Q: How can a small protein cover a site where hydrophobic side chains, which favor burial, sit beside backbone groups and arginines that need polar partners? That is the problem posed by the PTS transporter subunit EIIB of Klebsiella pneumoniae.

The target sequence: MNYNEIAEKIIHEVGGAKNIDNVYNCMTRLRFELKNESLANDEKIKSISGVTGIVRQGGAVSINHW

The starting minibinder: MTFAEFHREHMPDNYRFMRIFRRVARRLGLPTGVHYSYRDLLEDAEIMGRRSPEIRELFLALVRANFPDENDDKTFNPENFYPEDEDDDD

This is the structural model for those sequences.
């Protein structure tokens, strides 16, 4: 369970760095502002180790990791 | 106690992941930040409560100490909150 690999995979599965306008965290969540939200595949993201959920809200994609 | 200290003490694996994530994102040229509004913290408290009601209560106590006005919206600077070289003891 390599956290570097997990982080890179999350970024890849939300469409890569060019698709990301902004990313920030709340305590337990990563929140992505994406140019094209269709590039983020919920099922592939939820399969990533450590990801416990994904929520789409108000033009942002929130990924829970605990 | 600060939010960063709470994060590291009670959720050390998540804390470590978030530090590594920010490092990876910075290497890729992404802007990164930390944002805690009152609403965000309440949502975090509910997530914490699913795993430990005790941690939820401790976290809510911290939130009340930092947000006496429920409409206050704070943004924490990542460099002051999650320093990249914390483990270097500098």
């Amino acid at each position: 369970m390599n956290y570097n690999e997990i982080a890179e995979k999350i970024i890849h599965e939300v469409g890569g760095a060019k698709n990301i306008d902004n990313v920030y965290n709340c305590m337990t969540r990563l929140r992505f502002e994406l140019k094209n939200e269709s590039l983020a595949n919920d099922e592939k993201i939820k399969s990533i180790s450590g990801v416990t959920g994904i929520v789409r809200q108000g033009g942002a994609v929130s990924i829970n990791h605990w | 106690m600060t939010f960063a200290e709470f994060h590291r003490e009670h959720m050390p694996d998540n804390y470590r992941f978030m530090r590594i994530f920010r490092r990876v994102a910075r290497r890729l040229g992404l802007p990164t930040g930390v944002h805690y509004s009152y609403r965000d913290l309440l949502e975090d408290a509910e997530i914490m409560g699913r795993r430990s009601p005790e941690i939820r209560e401790l976290f809510l106590a911290l939130v009340r100490a930092n947000f006496p006005d429920e409409n206050d919206d704070k943004t924490f600077n990542p460099e002051n909150f999650y320093p990249e070289d914390e483990d270097d003891d500098d």

A: The binder lays its second helix on the hydrophobic patch, pairs a short strand with a target strand, and sets its third helix beside the arginines. All structures and outcomes here are predictions, untested by experiment. Each mutant is compared with the parent, the best design so far, and its edits carry forward only if it ranks higher.

Q: What do the binder edits Asp40Arg and Tyr82Phe do?

A: The mutant ranks about level, so the parent stays. In helix 3, Asp40's salt bridge with target Arg31 becomes a meeting of like charges, though the backbone hydrogen bond to target Arg29 survives. Loop residue Phe82 settles against target Asn25, possibly compensating.

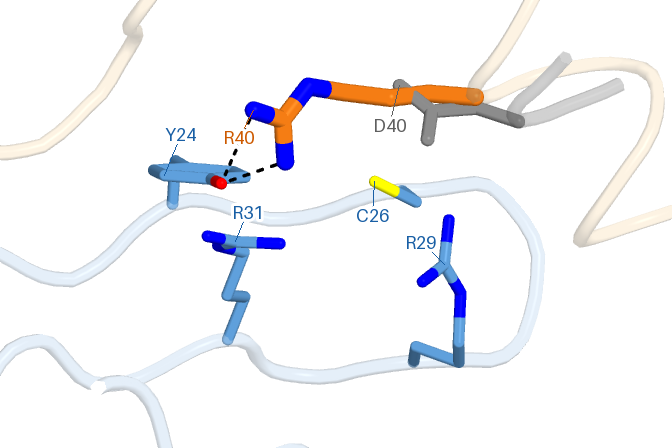
Asp40Arg, old side chain gray and new orange, with target Tyr24, Cys26, Arg29 and Arg31 in blue. In every panel, a dashed line is a polar contact in that particular model; the description keeps to bonds found in a majority of the models.

Q: And Asp40Arg with Phe17Tyr?

A: Again the rank hardly moves. In helix 2, Tyr17 keeps the old ring's contacts with target Tyr3, Ile6, Leu30 and His65, but loses Ala7. Arg40 gives up the salt bridge and lies near both target arginines.

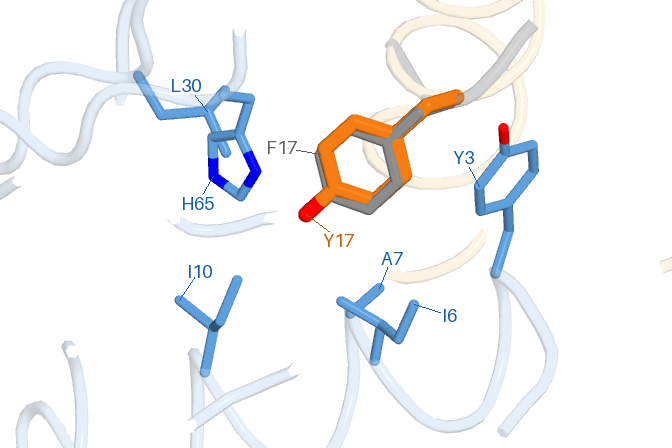
Phe17Tyr beside target Tyr3, Ile6, Ala7, Leu30 and His65.

Q: What about Phe17Tyr with His35Arg?

A: This ranks higher and becomes the parent. Tyr17 now hydrogen-bonds to target His65, which may suit a ring bordering a polar group. Loop residue 35 still rests on target Tyr24 but loses its backbone pairing with Asn25. Neither edit can be credited alone.

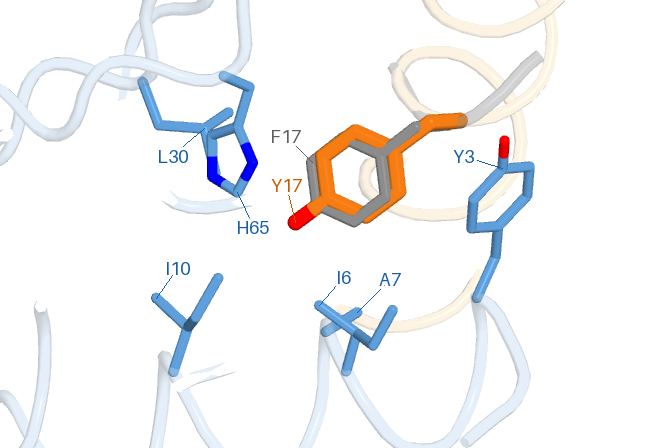
Phe17Tyr among target Tyr3, Ile6, Leu30 and His65.

Q: How do Leu30Asp and Pro31Gln fare?

A: They rank far lower, and no reliable complex emerges. In the parent, loop residue Leu30 nestles among target Ile11, Ala17, Ile20 and Val23, while Pro31 pairs with that valine's backbone. Burying a carboxylate there is probably costly, though either edit could be responsible.

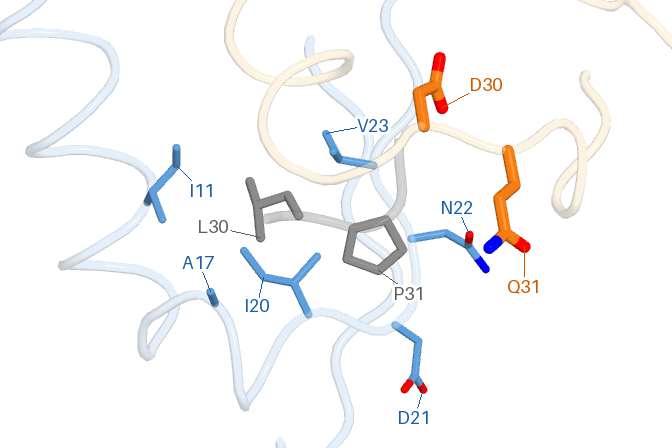
Leu30Asp and Pro31Gln overlaid on the parent's pose, near target Ile11, Ile20, Asp21 and Val23.

Q: What happens with Asn14Ile and Arg51Val?

A: The pair ranks much lower. Asn14, in helix 2, hydrogen-bonds to the backbone of target Met27 and His65, which an isoleucine side chain cannot do. In helix 3, the short Val51 only grazes target Trp66, where arginine lies against it. The whole pose shifts.

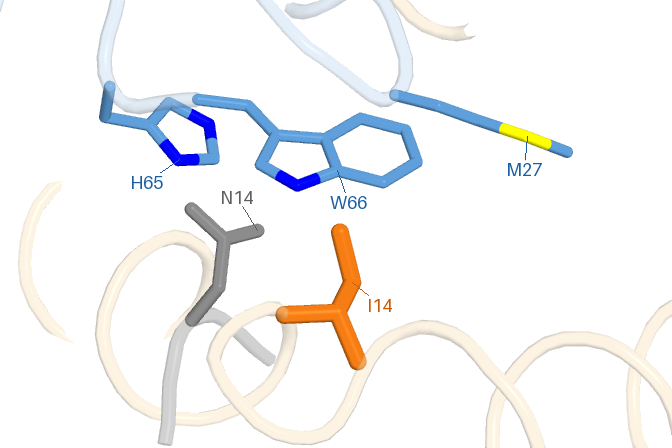
Asn14Ile with target Met27, His65 and Trp66.

Q: And Ala25Tyr with Ile47Phe?

A: It ranks far below the parent. Unlike alanine, Tyr25 reaches from helix 2 into the hydrophobic patch, while binder Phe21 loses target Ile11. In helix 3, Phe47 exchanges target Trp66 for Asn64. The larger rings may disturb packing that already fits.

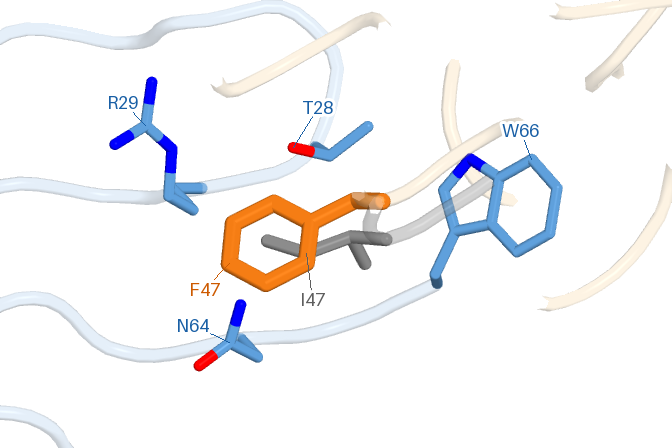
Ile47Phe with target Thr28, Arg29, Asn64 and Trp66.

Q: What of Phe81Tyr and Tyr82Phe?

A: The mutant ranks higher, and both edits carry forward. These loop residues only brush the target before and after, so the benefit may be indirect. Binder His7, Thr32 and Gly33 gain hydrogen bonds to the backbone of target Met27, Val23 and Asn25, respectively, although binder Asn14 loses its bond to Met27.

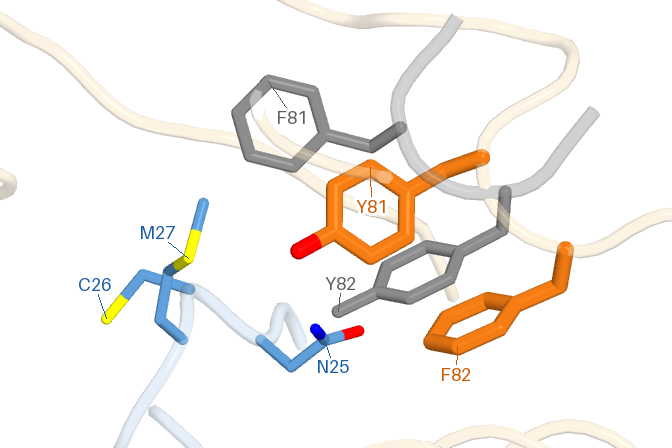
Phe81Tyr and Tyr82Phe near target Asn25, Cys26 and Met27.

Q: How about Ile20Arg and Phe82Gln?

A: Together they rank far lower. Ile20, in helix 2, covers target Tyr3 and Asn4, whereas arginine keeps only Tyr3. Gln82 has no lasting contact, and binder Tyr17 loses its hydrogen bond. A compact hydrophobic residue may suit position 20 better.

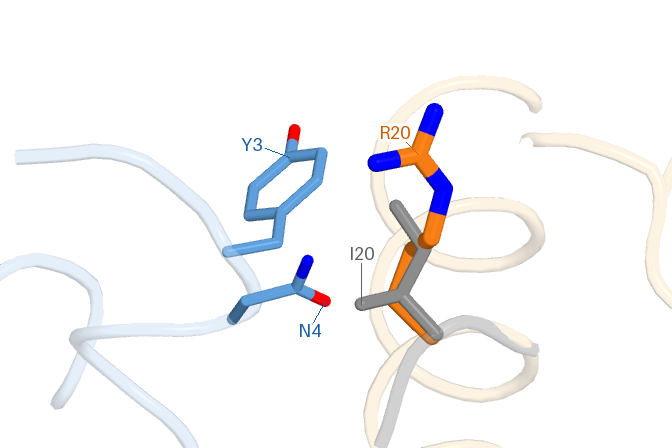
Ile20Arg beside target Tyr3 and Asn4.

Q: What does Tyr36Phe do alongside Asp40Arg?

A: That combination ranks lower. Loop residue Phe36 gains packing against target Cys26 and Met27, but Arg40 again replaces a salt bridge with like charges. Binder Tyr17 and Thr32 also lose hydrogen bonds, which may outweigh the added packing.

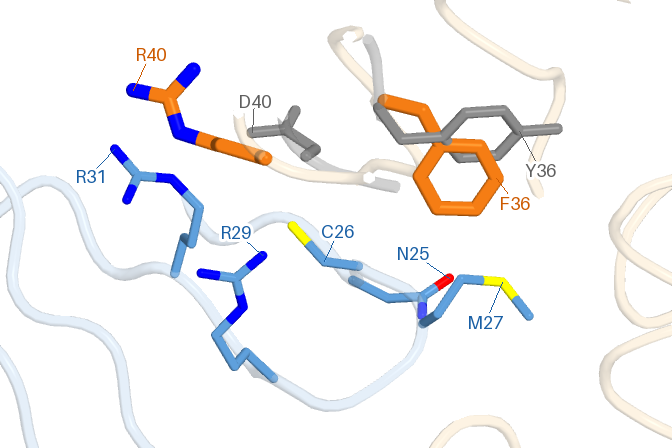
Asp40Arg and Tyr36Phe with target Cys26, Met27, Arg29 and Arg31.

Q: And Met11Trp with Asp13Trp?

A: A much lower rank results. Loop residue 11 moves from target Trp66 to Thr28, while Trp13 in helix 2, like the aspartate, scarcely reaches the target. Binder Ile47 also loses target Arg29, so the bulk seems to unsettle more than it buries.

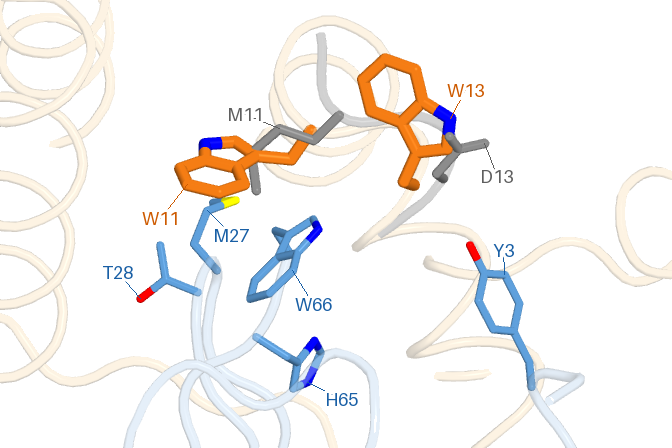
Met11Trp and Asp13Trp near target Tyr3, Thr28 and Trp66.

Q: What comes of Tyr38Arg with Asp40Arg?

A: It ranks higher and is the new parent. Position 38, in helix 3, has no lasting target contact with either side chain. Arg40 keeps the backbone bond to target Arg29 but forfeits the salt bridge to Arg31. The contacts do not explain this gain.

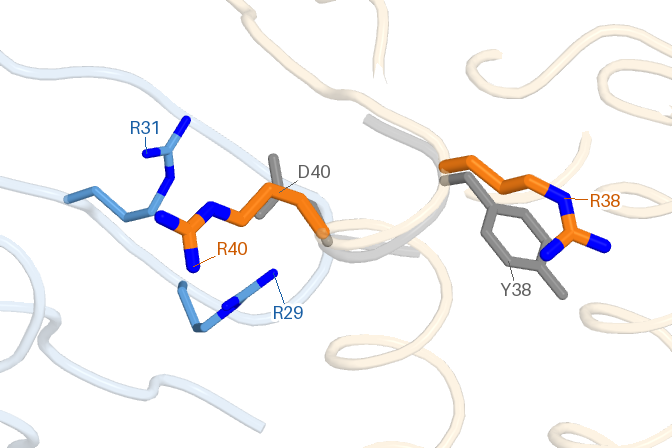
Asp40Arg and Tyr38Arg with target Arg29 and Arg31.

Q: How do Arg35Lys and Arg51Asn compare?

A: They rank far lower. In this parent, Arg35 forms a salt bridge with target Glu33, which lysine loses despite sharing its charge. Arg51 lies against target Trp66 and hydrogen-bonds to its backbone, while asparagine does neither. Arginine's reach may matter at both positions.

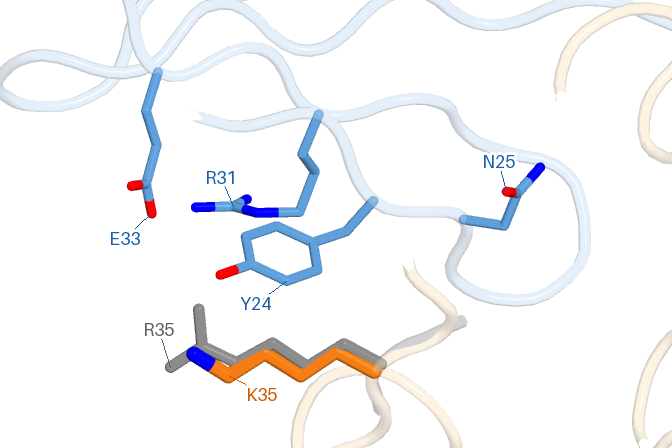
Arg35Lys with target Tyr24, Asn25, Arg31 and Glu33.

Q: What about Arg40Gln and Met48Phe?

A: This mutant also ranks much lower. Gln40 removes the like-charge pairing and touches target Cys26. However, Met48 in helix 3 fits against target Met27 and Thr28, whereas phenylalanine merely skims Thr28. A flexible chain may follow this target loop better than a rigid ring.

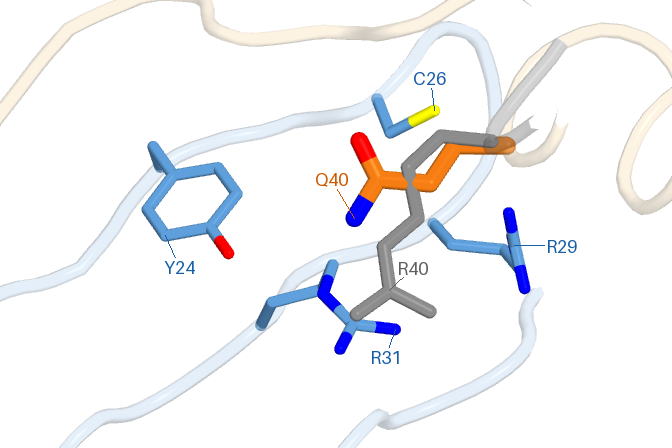
Arg40Gln with target Tyr24, Cys26, Arg29 and Arg31.

Q: And Ile47Glu with Asp90Glu?

A: The rank is far lower. Ile47 contacts target Thr28, Arg29 and Trp66, but glutamate retains only Thr28, and binder Asp44 loses its salt bridge to Arg29. Terminal residue 90 has almost no contact to lose, making position 47 the likelier cause.

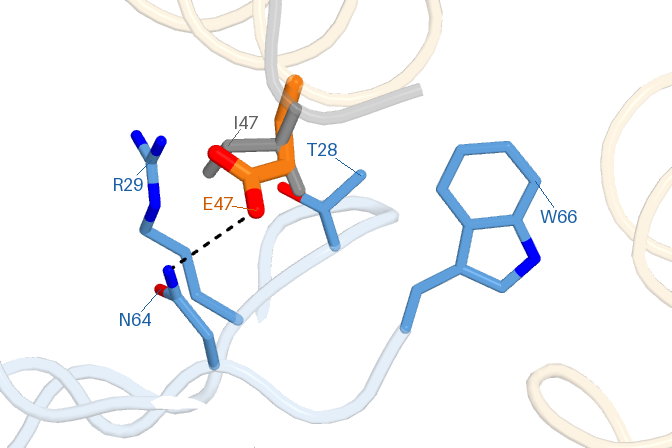
Ile47Glu among target Thr28, Arg29, Asn64 and Trp66.

Q: What do Asp13Glu and Asp44Lys give?

A: A far lower rank, with no dependable placement on the target. Asp13 is peripheral, but Asp44 in helix 3 hydrogen-bonds to the backbone and side chain of target Thr28 and pairs with Arg29. Lysine reverses the charge and presumably breaks that network.

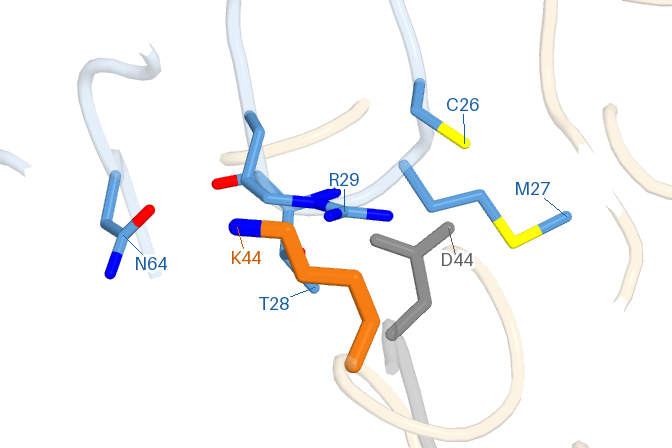
Asp44Lys overlaid on the parent's pose, near target Cys26, Thr28 and Arg29.

Q: And Thr32Ser with Asp44Trp?

A: These too rank far lower, leaving the pose uncertain. Serine could in principle keep strand residue Thr32's hydrogen bond to target Val23. Tryptophan is bulky and lacks Asp44's carboxylate, so it is the stronger suspect, though it is not isolated.

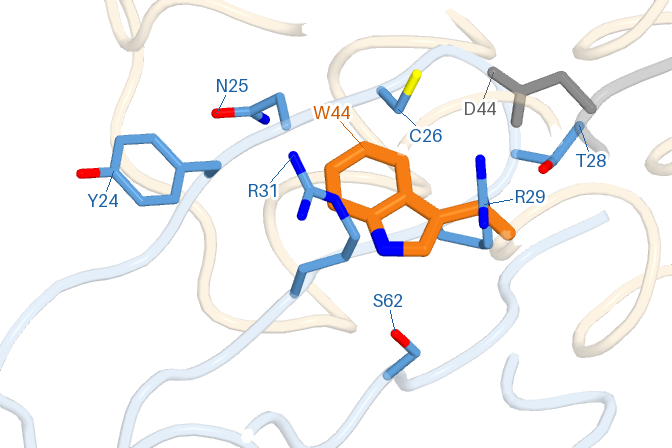
Asp44Trp overlaid on the parent's pose, near target Cys26, Thr28, Arg29 and Arg31.

Q: How do Pro31Ser and Arg51Asn fare?

A: The mutant ranks much lower. Ser31 loses proline's packing against target Asn22 and its backbone bond with Val23, perhaps because the loop is less constrained. Asn51 again gives up target Trp66.

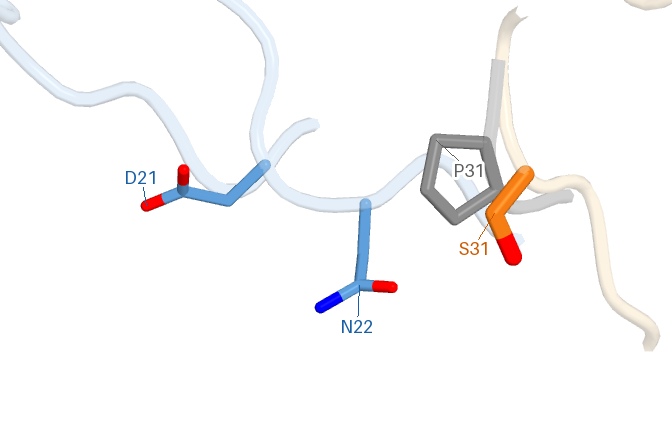
Pro31Ser beside target Asp21 and Asn22.

Q: Which design is best overall?

A: The one carrying Phe17Tyr, His35Arg, Tyr38Arg, Asp40Arg, Phe81Tyr and Tyr82Phe. It ranks far higher than the start, and its interface is confidently predicted.

Its sequence: MTFAEFHREHMPDNYRYMRIFRRVARRLGLPTGVRYSRRRLLEDAEIMGRRSPEIRELFLALVRANFPDENDDKTFNPENYFPEDEDDDD

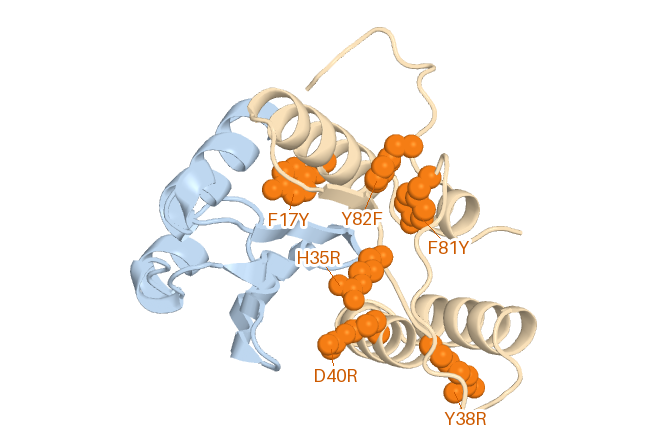
The final complex, target pale blue and binder pale orange, with side chains that differ from the start as orange spheres.

Q: So what does this target want from a binder?

A: The predictions favor closely fitted hydrophobic cover, with binder Tyr17, Ile20, Phe21 and Leu30 spanning the patch that includes target Tyr3, Ala7 and Ile11. Beside it, binder residues 31 to 35 hydrogen-bond to the backbone of target Val23 and Asn25, and Arg35 reaches target Glu33.

In helix 3, they favor a small acid at 44 facing target Thr28 and Arg29, aliphatic side chains at 47 and 48, and a long arginine at 51 for target Trp66. Nearby, binder Asn14 supplies an amide for the backbone of target His65. Position 40 can accept either charge, depending on the accompanying edits.

They disfavor mutants that put charge at 20, 30 or 47, add large rings at 11, 25, 44, 47 or 48, replace Pro31 or Asp44, or shorten Arg51. Because the edits come in pairs, each single-position preference remains an inference.